Scientist: The target is a beta-lactamase hydrolase-like protein from Tautonia. Its site combines glycine-rich loops, charged side chains and a largely nonpolar helical patch, and the binder is a 65-residue minibinder.

Target sequence: MNRKTVRPNLEIADQPTSEEILGLKAEGFTAVVNLRRPGEPDQPMDPAAEAEVARQAGLDYLSVPVGGEPLGAPQISSVCDLIDRHPDGKVLIHCKQGGRAAGLALLHLARVEGWPAGEVVERGRALGLELPPPVRALIEHALGR

Starting binder: SLFDALEEKLDEEERRLLKRIREKEPDWPGAYAEADRLAKNSDSEEERETAKRIIEKMMAVFASQ

Here is the predicted structure of the unmutated complex.
Amino acid sequence: MNRKTVRPNLEIADQPTSEEILGLKAEGFTAVVNLRRPGEPDQPMDPAAEAEVARQAGLDYLSVPVGGEPLGAPQISSVCDLIDRHPDGKVLIHCKQGGRAAGLALLHLARVEGWPAGEVVERGRALGLELPPPVRALIEHALGR
Amino acid sequence: SLFDALEEKLDEEERRLLKRIREKEPDWPGAYAEADRLAKNSDSEEERETAKRIIEKMMAVFASQ
């Protein structure tokens, strides 16, 4: 698992294995957010199977599929609400390679830390969160609303 | 680029439609939304079906992220 720490309580990654999920609670994690859609290529666990592993690990779990469509307010608020419910634990957001997760993490930070919409991508870059161009386009589109 | 990867999967009719879409909406989320609008609202059944195939391929290509 290729993890990046965004804040002490928030990390992003590529898709963890079942063994990696089972070890997260010992590292202080309390929740997992999966941004992959059911049926994506190279998906060892679909969201339903991953939810069961997370349940066995004692973790809260949220599936919020992001497939390249414009991000809706329900998708964004679901991720943000999940993170807000875990103030005393670490949240892992993952997708296939971490790009979608970085985008949603930046939207969350912009909200809670009061970042101007025009600064989000550059502040993300300063944190080492370089958005792949299609994810950057999704994030900029969401911020222009 | 993701659009380069997408174009490799498109037939000639789909490429022509995507070109028109991108002239109006050059970025990925805008192009997706415009393809979706055409899939639902175009007066041409052929254009509606072509737009649906573009959307399906856009989702498959985006899934690499």
């Amino acid at each position: 698992m290729n993890r990046k720490t965004v804040r002490p309580n928030l990390e992003i990654a590529d898709q963890p294995t079942s063994e990696e999920i089972l070890g997260l609670k010992a590292e202080g994690f309390t929740a997992v957010v999966n941004l992959r859609r059911p049926g994506e290529p190279d998906q060892p666990m679909d969201p339903a199977a991953e939810a069961e592993v997370a349940r066995q690990a004692g973790l809260d779990y949220l599936s919020v599929p992001v497939g390249g469509e414009p991000l809706g307010a329900p998708q964004i608020s679901s991720v943000c609400d999940l993170i807000d419910r875990h103030p005393d634990g670490k949240v892992l957001i993952h997708c296939k390679q971490g790009g979608r997760a970085a985008g949603l993490a930046l939207l969350h930070l912009a909200r809670v830390e009061g970042w101007p919409a025009g600064e989000v991508v550059e502040r993300g870059r300063a944190l080492g969160l370089e958005l792949p161009p299609p994810v950057r386009a999704l994030i900029e589109h969401a911020l222009g609303r | 680029s993701l659009f380069d990867a997408l174009e490799e999967k498109l037939d000639e009719e789909e490429r022509r439609l995507l070109k028109r879409i991108r002239e109006k909406e050059p970025d990925w989320p805008g192009a997706y939304a415009e393809a979706d609008r055409l899939a639902k609202n175009s007066d041409s059944e052929e254009e509606r079906e072509t737009a649906k195939r573009i959307i399906e391929k856009m989702m498959a290509v985006f899934a690499s992220q």

How do they meet?

Colleague: The binder's fourth helix lies against the target's loops and its R100 and P134, with further contacts from the first and third helices and the final residue. All structures and binding effects here are predictions, not measurements, and may be mistaken.

Scientist: What happens with F62M? In the fourth helix, the phenylalanine touches target V66, G67, G68, R100, P134 and L138.

Colleague: Predicted binding is much stronger, and this becomes the parent sequence. Methionine gives up target V66 but adds V135 and a backbone hydrogen bond to R100. Elsewhere, binder D27 bonds to target H141, binder V61 reaches target P134, and binder A33 replaces Y32 against target P70. A flexible nonpolar chain may settle here more easily than a rigid ring.

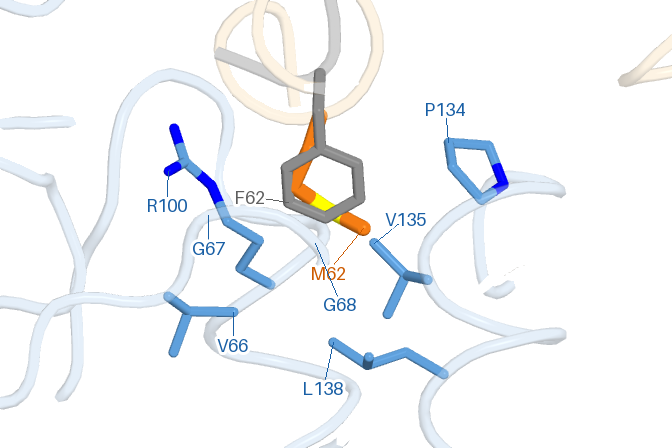
F62M near target G67, R100, P134 and V135, with the old side chain gray, the new one orange and target residues blue. Here and below, any dashes link polar atoms that lie close in one sampled model; the text follows the consensus of the predictions, so the two can differ.

Scientist: And P29S, in the third helix? The proline rests against target P70, A137, L138 and H141.

Colleague: This design has weaker predicted binding. Serine keeps only target P70 and H141, and binder D27 loses its hydrogen bond, although binder W28 gains contacts with target G68 and A137. A small polar residue probably covers this nonpolar patch less well.

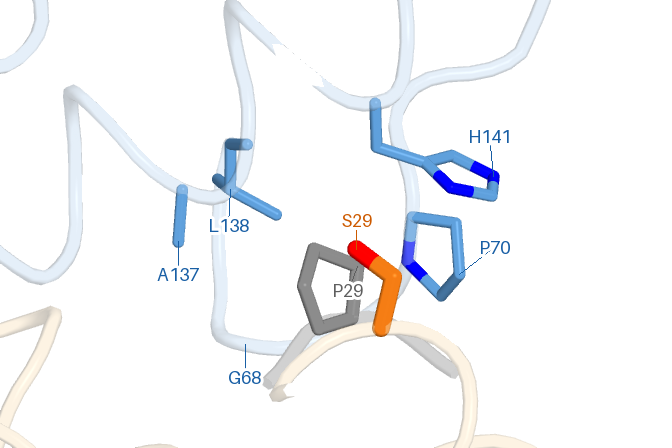
P29S beside target P70, A137, L138 and H141.

Scientist: What about V61A with M62H? Both old residues touch target P134, and the methionine also reaches G67, G68, R100, V135 and L138.

Colleague: Predicted binding is far weaker, with no reliable placement of the binder. Histidine may be too polar and rigid for the methionine's niche, but the shortened valine could also matter.

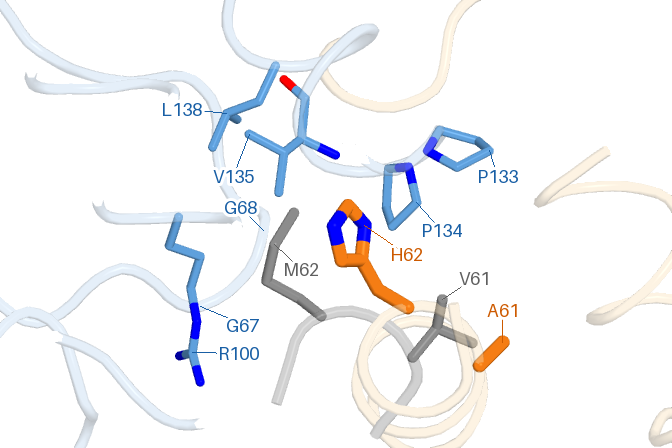
V61A and M62H laid onto the parent's pose, near target R100, P134 and V135.

Scientist: Binder A63, in the fourth helix, touches target E40 and hydrogen-bonds through its backbone to R100. How does A63R fare?

Colleague: It makes predicted binding much weaker. Arginine adds contacts with target R37 and G67, including a hydrogen bond, but binder M62 loses target G68 and its bond to R100, and binder D27 loses its bond too. The long side chain seems to disturb its neighbor's seating.

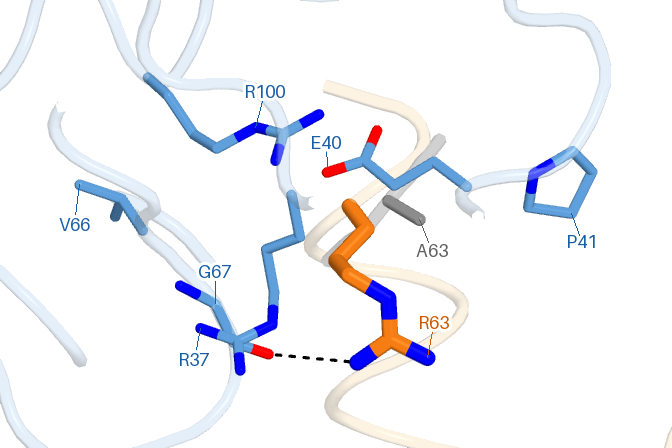
A63R among target R37, E40, G67 and R100.

Scientist: Suppose A39K and S64R come together. Binder A39, in the third helix, has no lasting target contact, and S64, in the fourth, only grazes target K96 and Q97.

Colleague: Predicted binding is stronger, so both join the parent sequence. The lysine still makes no steady contact, and the arginine only brushes the same pair. The contacts don't explain the gain, and neither substitution can be credited alone.

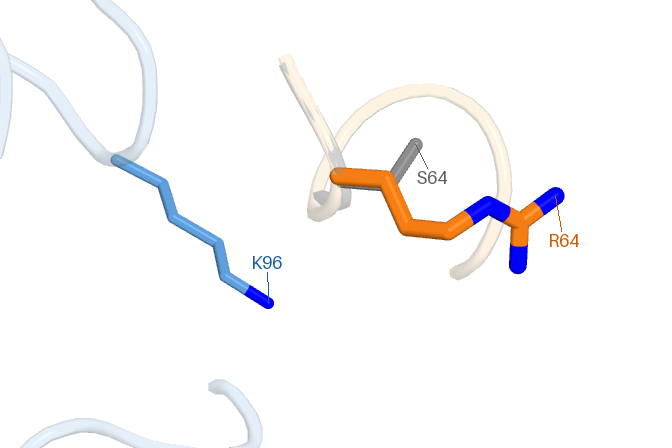
S64R next to target K96.

Scientist: What does P29Y do where the proline meets target P70, A137, L138 and H141?

Colleague: Much weaker binding is predicted. Tyrosine keeps those partners and hydrogen-bonds to the backbone of target G68. However, binder D27 loses its bond, and binder Y32 leaves target G68 and takes over P70 from binder A33. The bulky ring probably shifts the third helix.

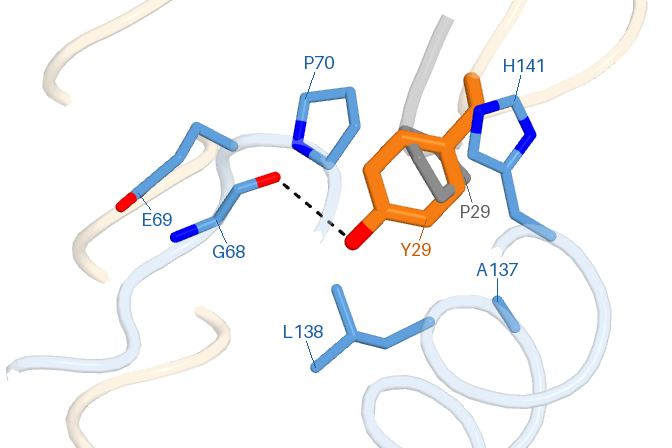
P29Y with target G68, P70, L138 and H141.

Scientist: Consider D27E with M62R. The aspartate, in a binder loop, bonds to target H141, while the methionine lies among target G67, G68, R100, P134 and V135.

Colleague: Predicted binding is far weaker, and no convincing complex emerges. A positive charge in a partly nonpolar niche beside target R100 is a plausible cause, though D27E's share is unknown.

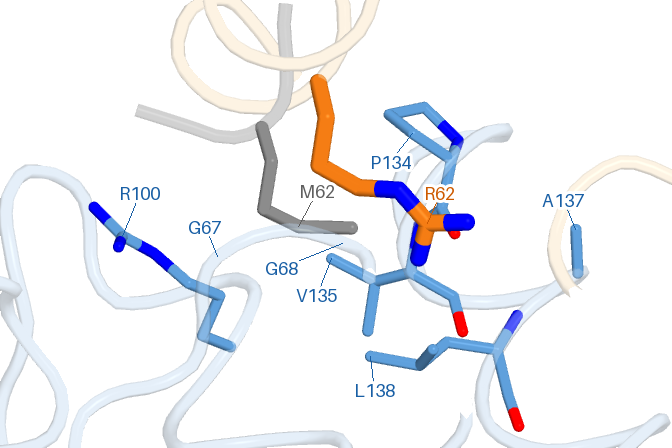
M62R laid onto the parent's pose, near target G67, R100 and P134.

Scientist: How about L2I? That first-helix leucine leans on target P133 and P134.

Colleague: The design comes out weaker in predicted binding. Isoleucine touches both prolines, but the bond from binder D27 to target H141 disappears. Branching nearer the backbone might nudge the binder, though the local contacts show no cause.

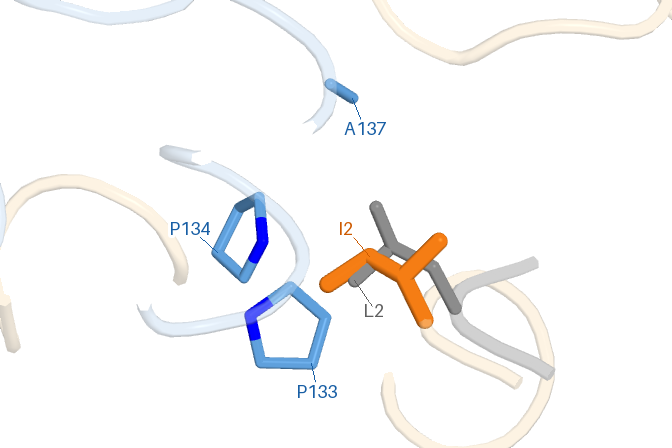
L2I beside target P133, P134 and A137.

Scientist: And P29E with M62A? The proline covers the target patch around L138, and the methionine sits between target G67, R100 and P134.

Colleague: Together they give much weaker predicted binding, without a trustworthy bound arrangement. Glutamate brings charge to a nonpolar surface, and alanine probably leaves a gap. Either or both could be responsible.

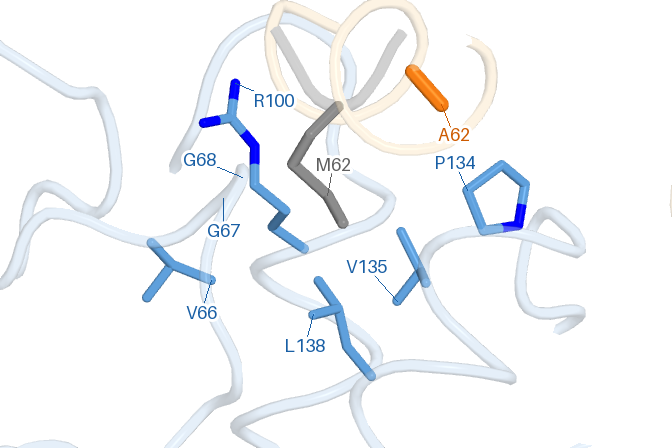
M62A among target G67, R100, P134 and V135.

Scientist: The binder's terminal Q65 forms backbone-to-backbone hydrogen bonds with target Q97, G98 and G99, and touches P132, P134 and V135. What follows from Q65D?

Colleague: Predicted binding becomes far weaker, and the binder's position is uncertain. Aspartate has the same backbone, so the side chain seems to matter. Being shorter and charged, it may sit poorly against the prolines and valine, unsettling those bonds.

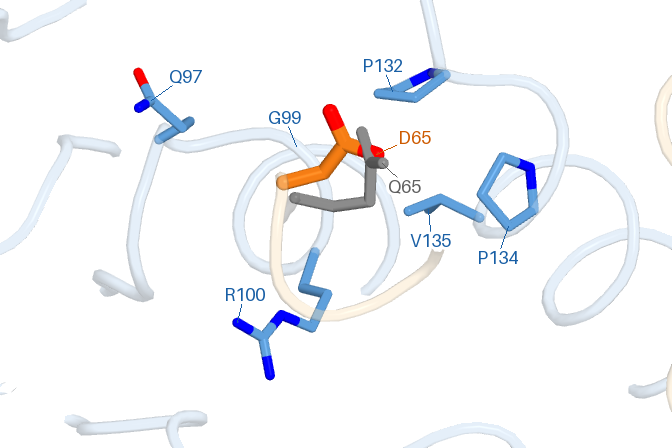
Q65D near target Q97, G99, P132, P134 and V135.

Scientist: What if V61L accompanies A63I? The valine contacts target P134, and the alanine target E40 and R100.

Colleague: That pair is predicted to bind much more weakly. Leucine only skims target P134, isoleucine adds P41, and binder M62 loses target G68 and its bond to R100. Extra bulk on either side may dislodge the methionine.

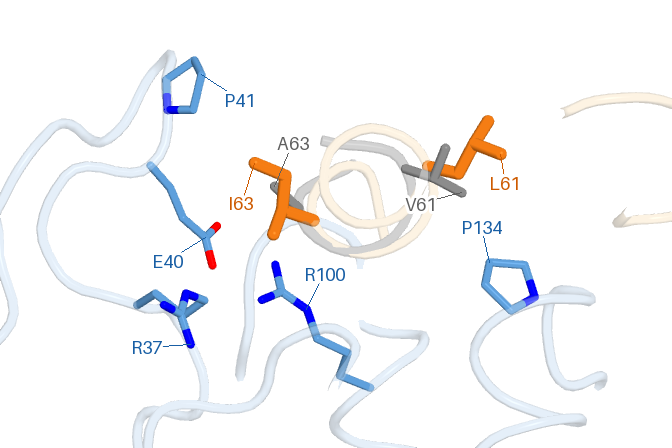
V61L and A63I with target E40, P41, R100 and P134.

Scientist: Take G30L with M62D. The third-helix glycine hardly reaches target H141, while the methionine occupies its niche by target R100, P134 and V135.

Colleague: Predicted binding is much weaker, with no dependable docking. Burying aspartate is probably costly even near an arginine, but the added leucine could contribute as well.

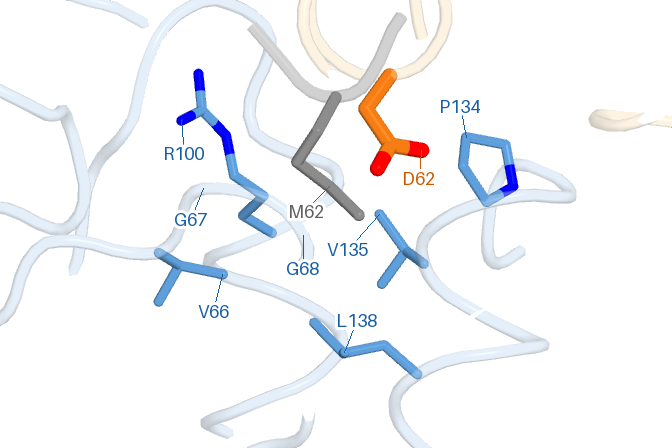
M62D laid onto the parent's pose, near target R100, P134 and V135.

Scientist: Binder M59, in the fourth helix, lies against target R37. What does M59D do?

Colleague: It gives stronger predicted binding and enters the parent sequence. Aspartate forms a salt bridge with target R37 and a hydrogen bond to the backbone of G68. A carboxylate likely complements this positive, polar spot better than methionine does.

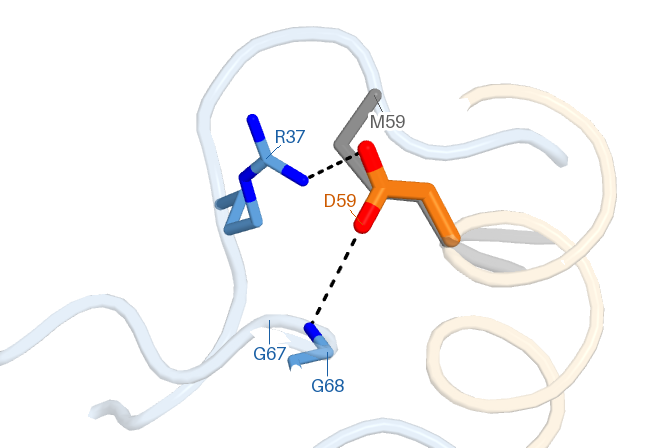
M59D beside target R37, G67 and G68.

Scientist: How about A63K with Q65A? The alanine meets target E40 and R100, and the glutamine spans target Q97 to G99 plus P132, P134 and V135.

Colleague: Far weaker binding is predicted. Lysine touches only target P41, and the new alanine only P134. Both positions lose their backbone bonds, and binder D59, V61 and M62 shed contacts too. The binder's end appears to loosen, though the two effects can't be separated.

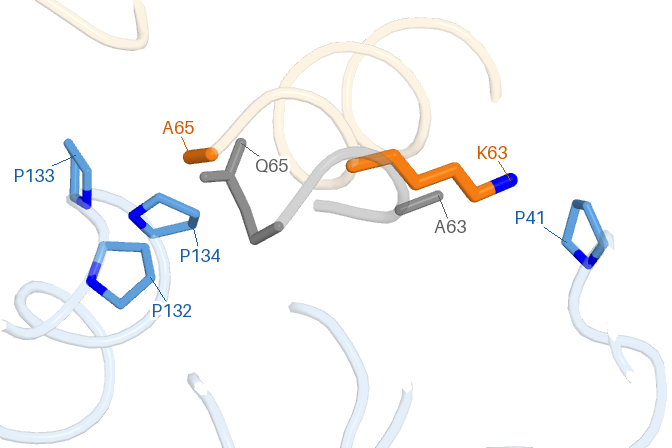
A63K and Q65A near target P41 and P134, with the old binder laid onto the new pose.

Scientist: In the third helix, binder Y32 rests on target G68 and E69. What comes of Y32D?

Colleague: Predicted binding is weaker. Aspartate keeps both contacts but puts its negative charge close to target E69, and binder D59 loses its bond to target G68. Repulsion is the likely reason.

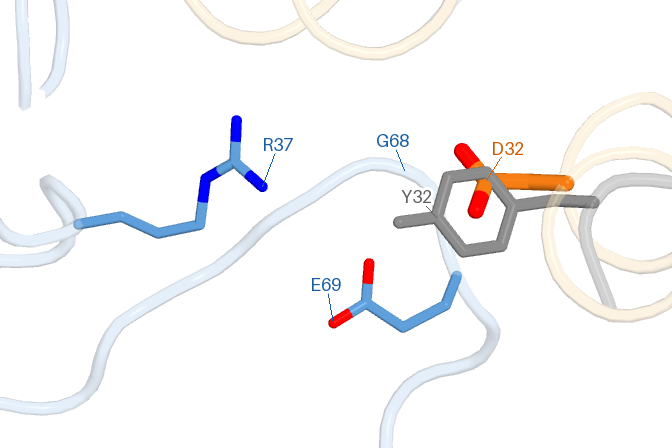
Y32D with target R37, G68 and E69.

Scientist: What does A63R do in the current parent sequence, where the alanine still meets target E40 and R100?

Colleague: Here it makes predicted binding weaker, by a smaller margin than before. Arginine keeps both interactions and adds target P41, so the contacts don't explain the loss. Crowding or the nearby positive charge of target R100 might play a part.

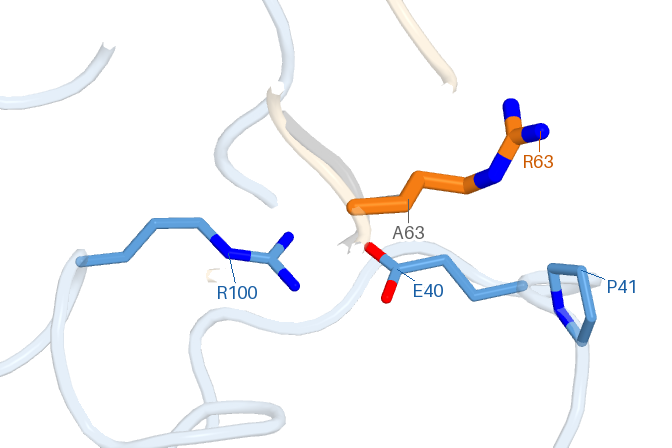
A63R beside target E40, P41 and R100.

Scientist: And R64Q, where the arginine only brushes target K96 and Q97?

Colleague: Predicted binding is essentially unchanged, so the parent sequence keeps arginine. Glutamine hydrogen-bonds to target K96, but such a bond may gain little when water can make it instead.

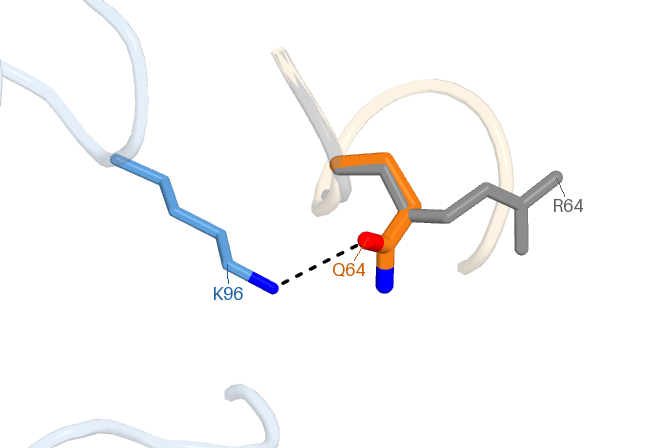
R64Q next to target K96.

Scientist: Which design is best overall?

Colleague: The one carrying F62M, A39K, S64R and M59D. Its predicted binding is much stronger than the starting binder's, and its interface is modelled with confidence.

Final binder: SLFDALEEKLDEEERRLLKRIREKEPDWPGAYAEADRLKKNSDSEEERETAKRIIEKMDAVMARQ

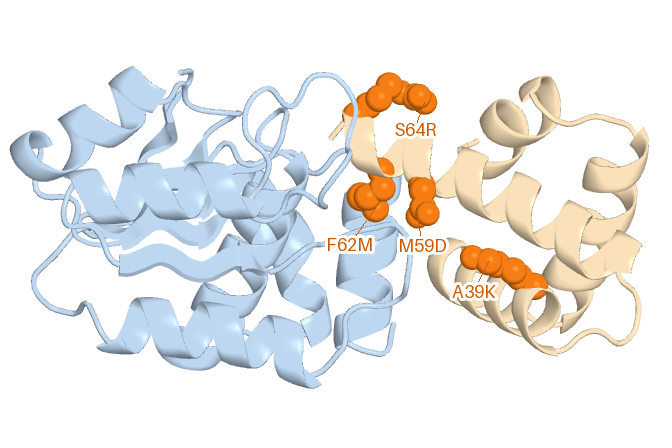
The whole final complex, with the target pale blue, the binder pale orange and the side chains that differ from the start as orange spheres.

Scientist: So what does this target want from a binder?

Colleague: The predictions favor a flexible nonpolar residue at binder position 62, where methionine fits between target G67, G68, R100, P134 and V135. They also favor aspartate at 59 facing target R37, compact proline at 29 on the patch around target L138, and glutamine at 65, with its backbone bonded to target Q97 through G99. Binder L2 and Y32 do better than their replacements, and binder D27, A33 and V61 add supporting contacts. Position 63 seems best kept small, while 64 accepts arginine or glutamine.

They disfavor serine or tyrosine at 29, aspartate at 32 or 65, and bulk at 63. Histidine, charged residues and alanine at 62 also look risky, although each appears only alongside another substitution. A new hydrogen bond alone doesn't ensure stronger predicted binding, especially when neighboring contacts are lost.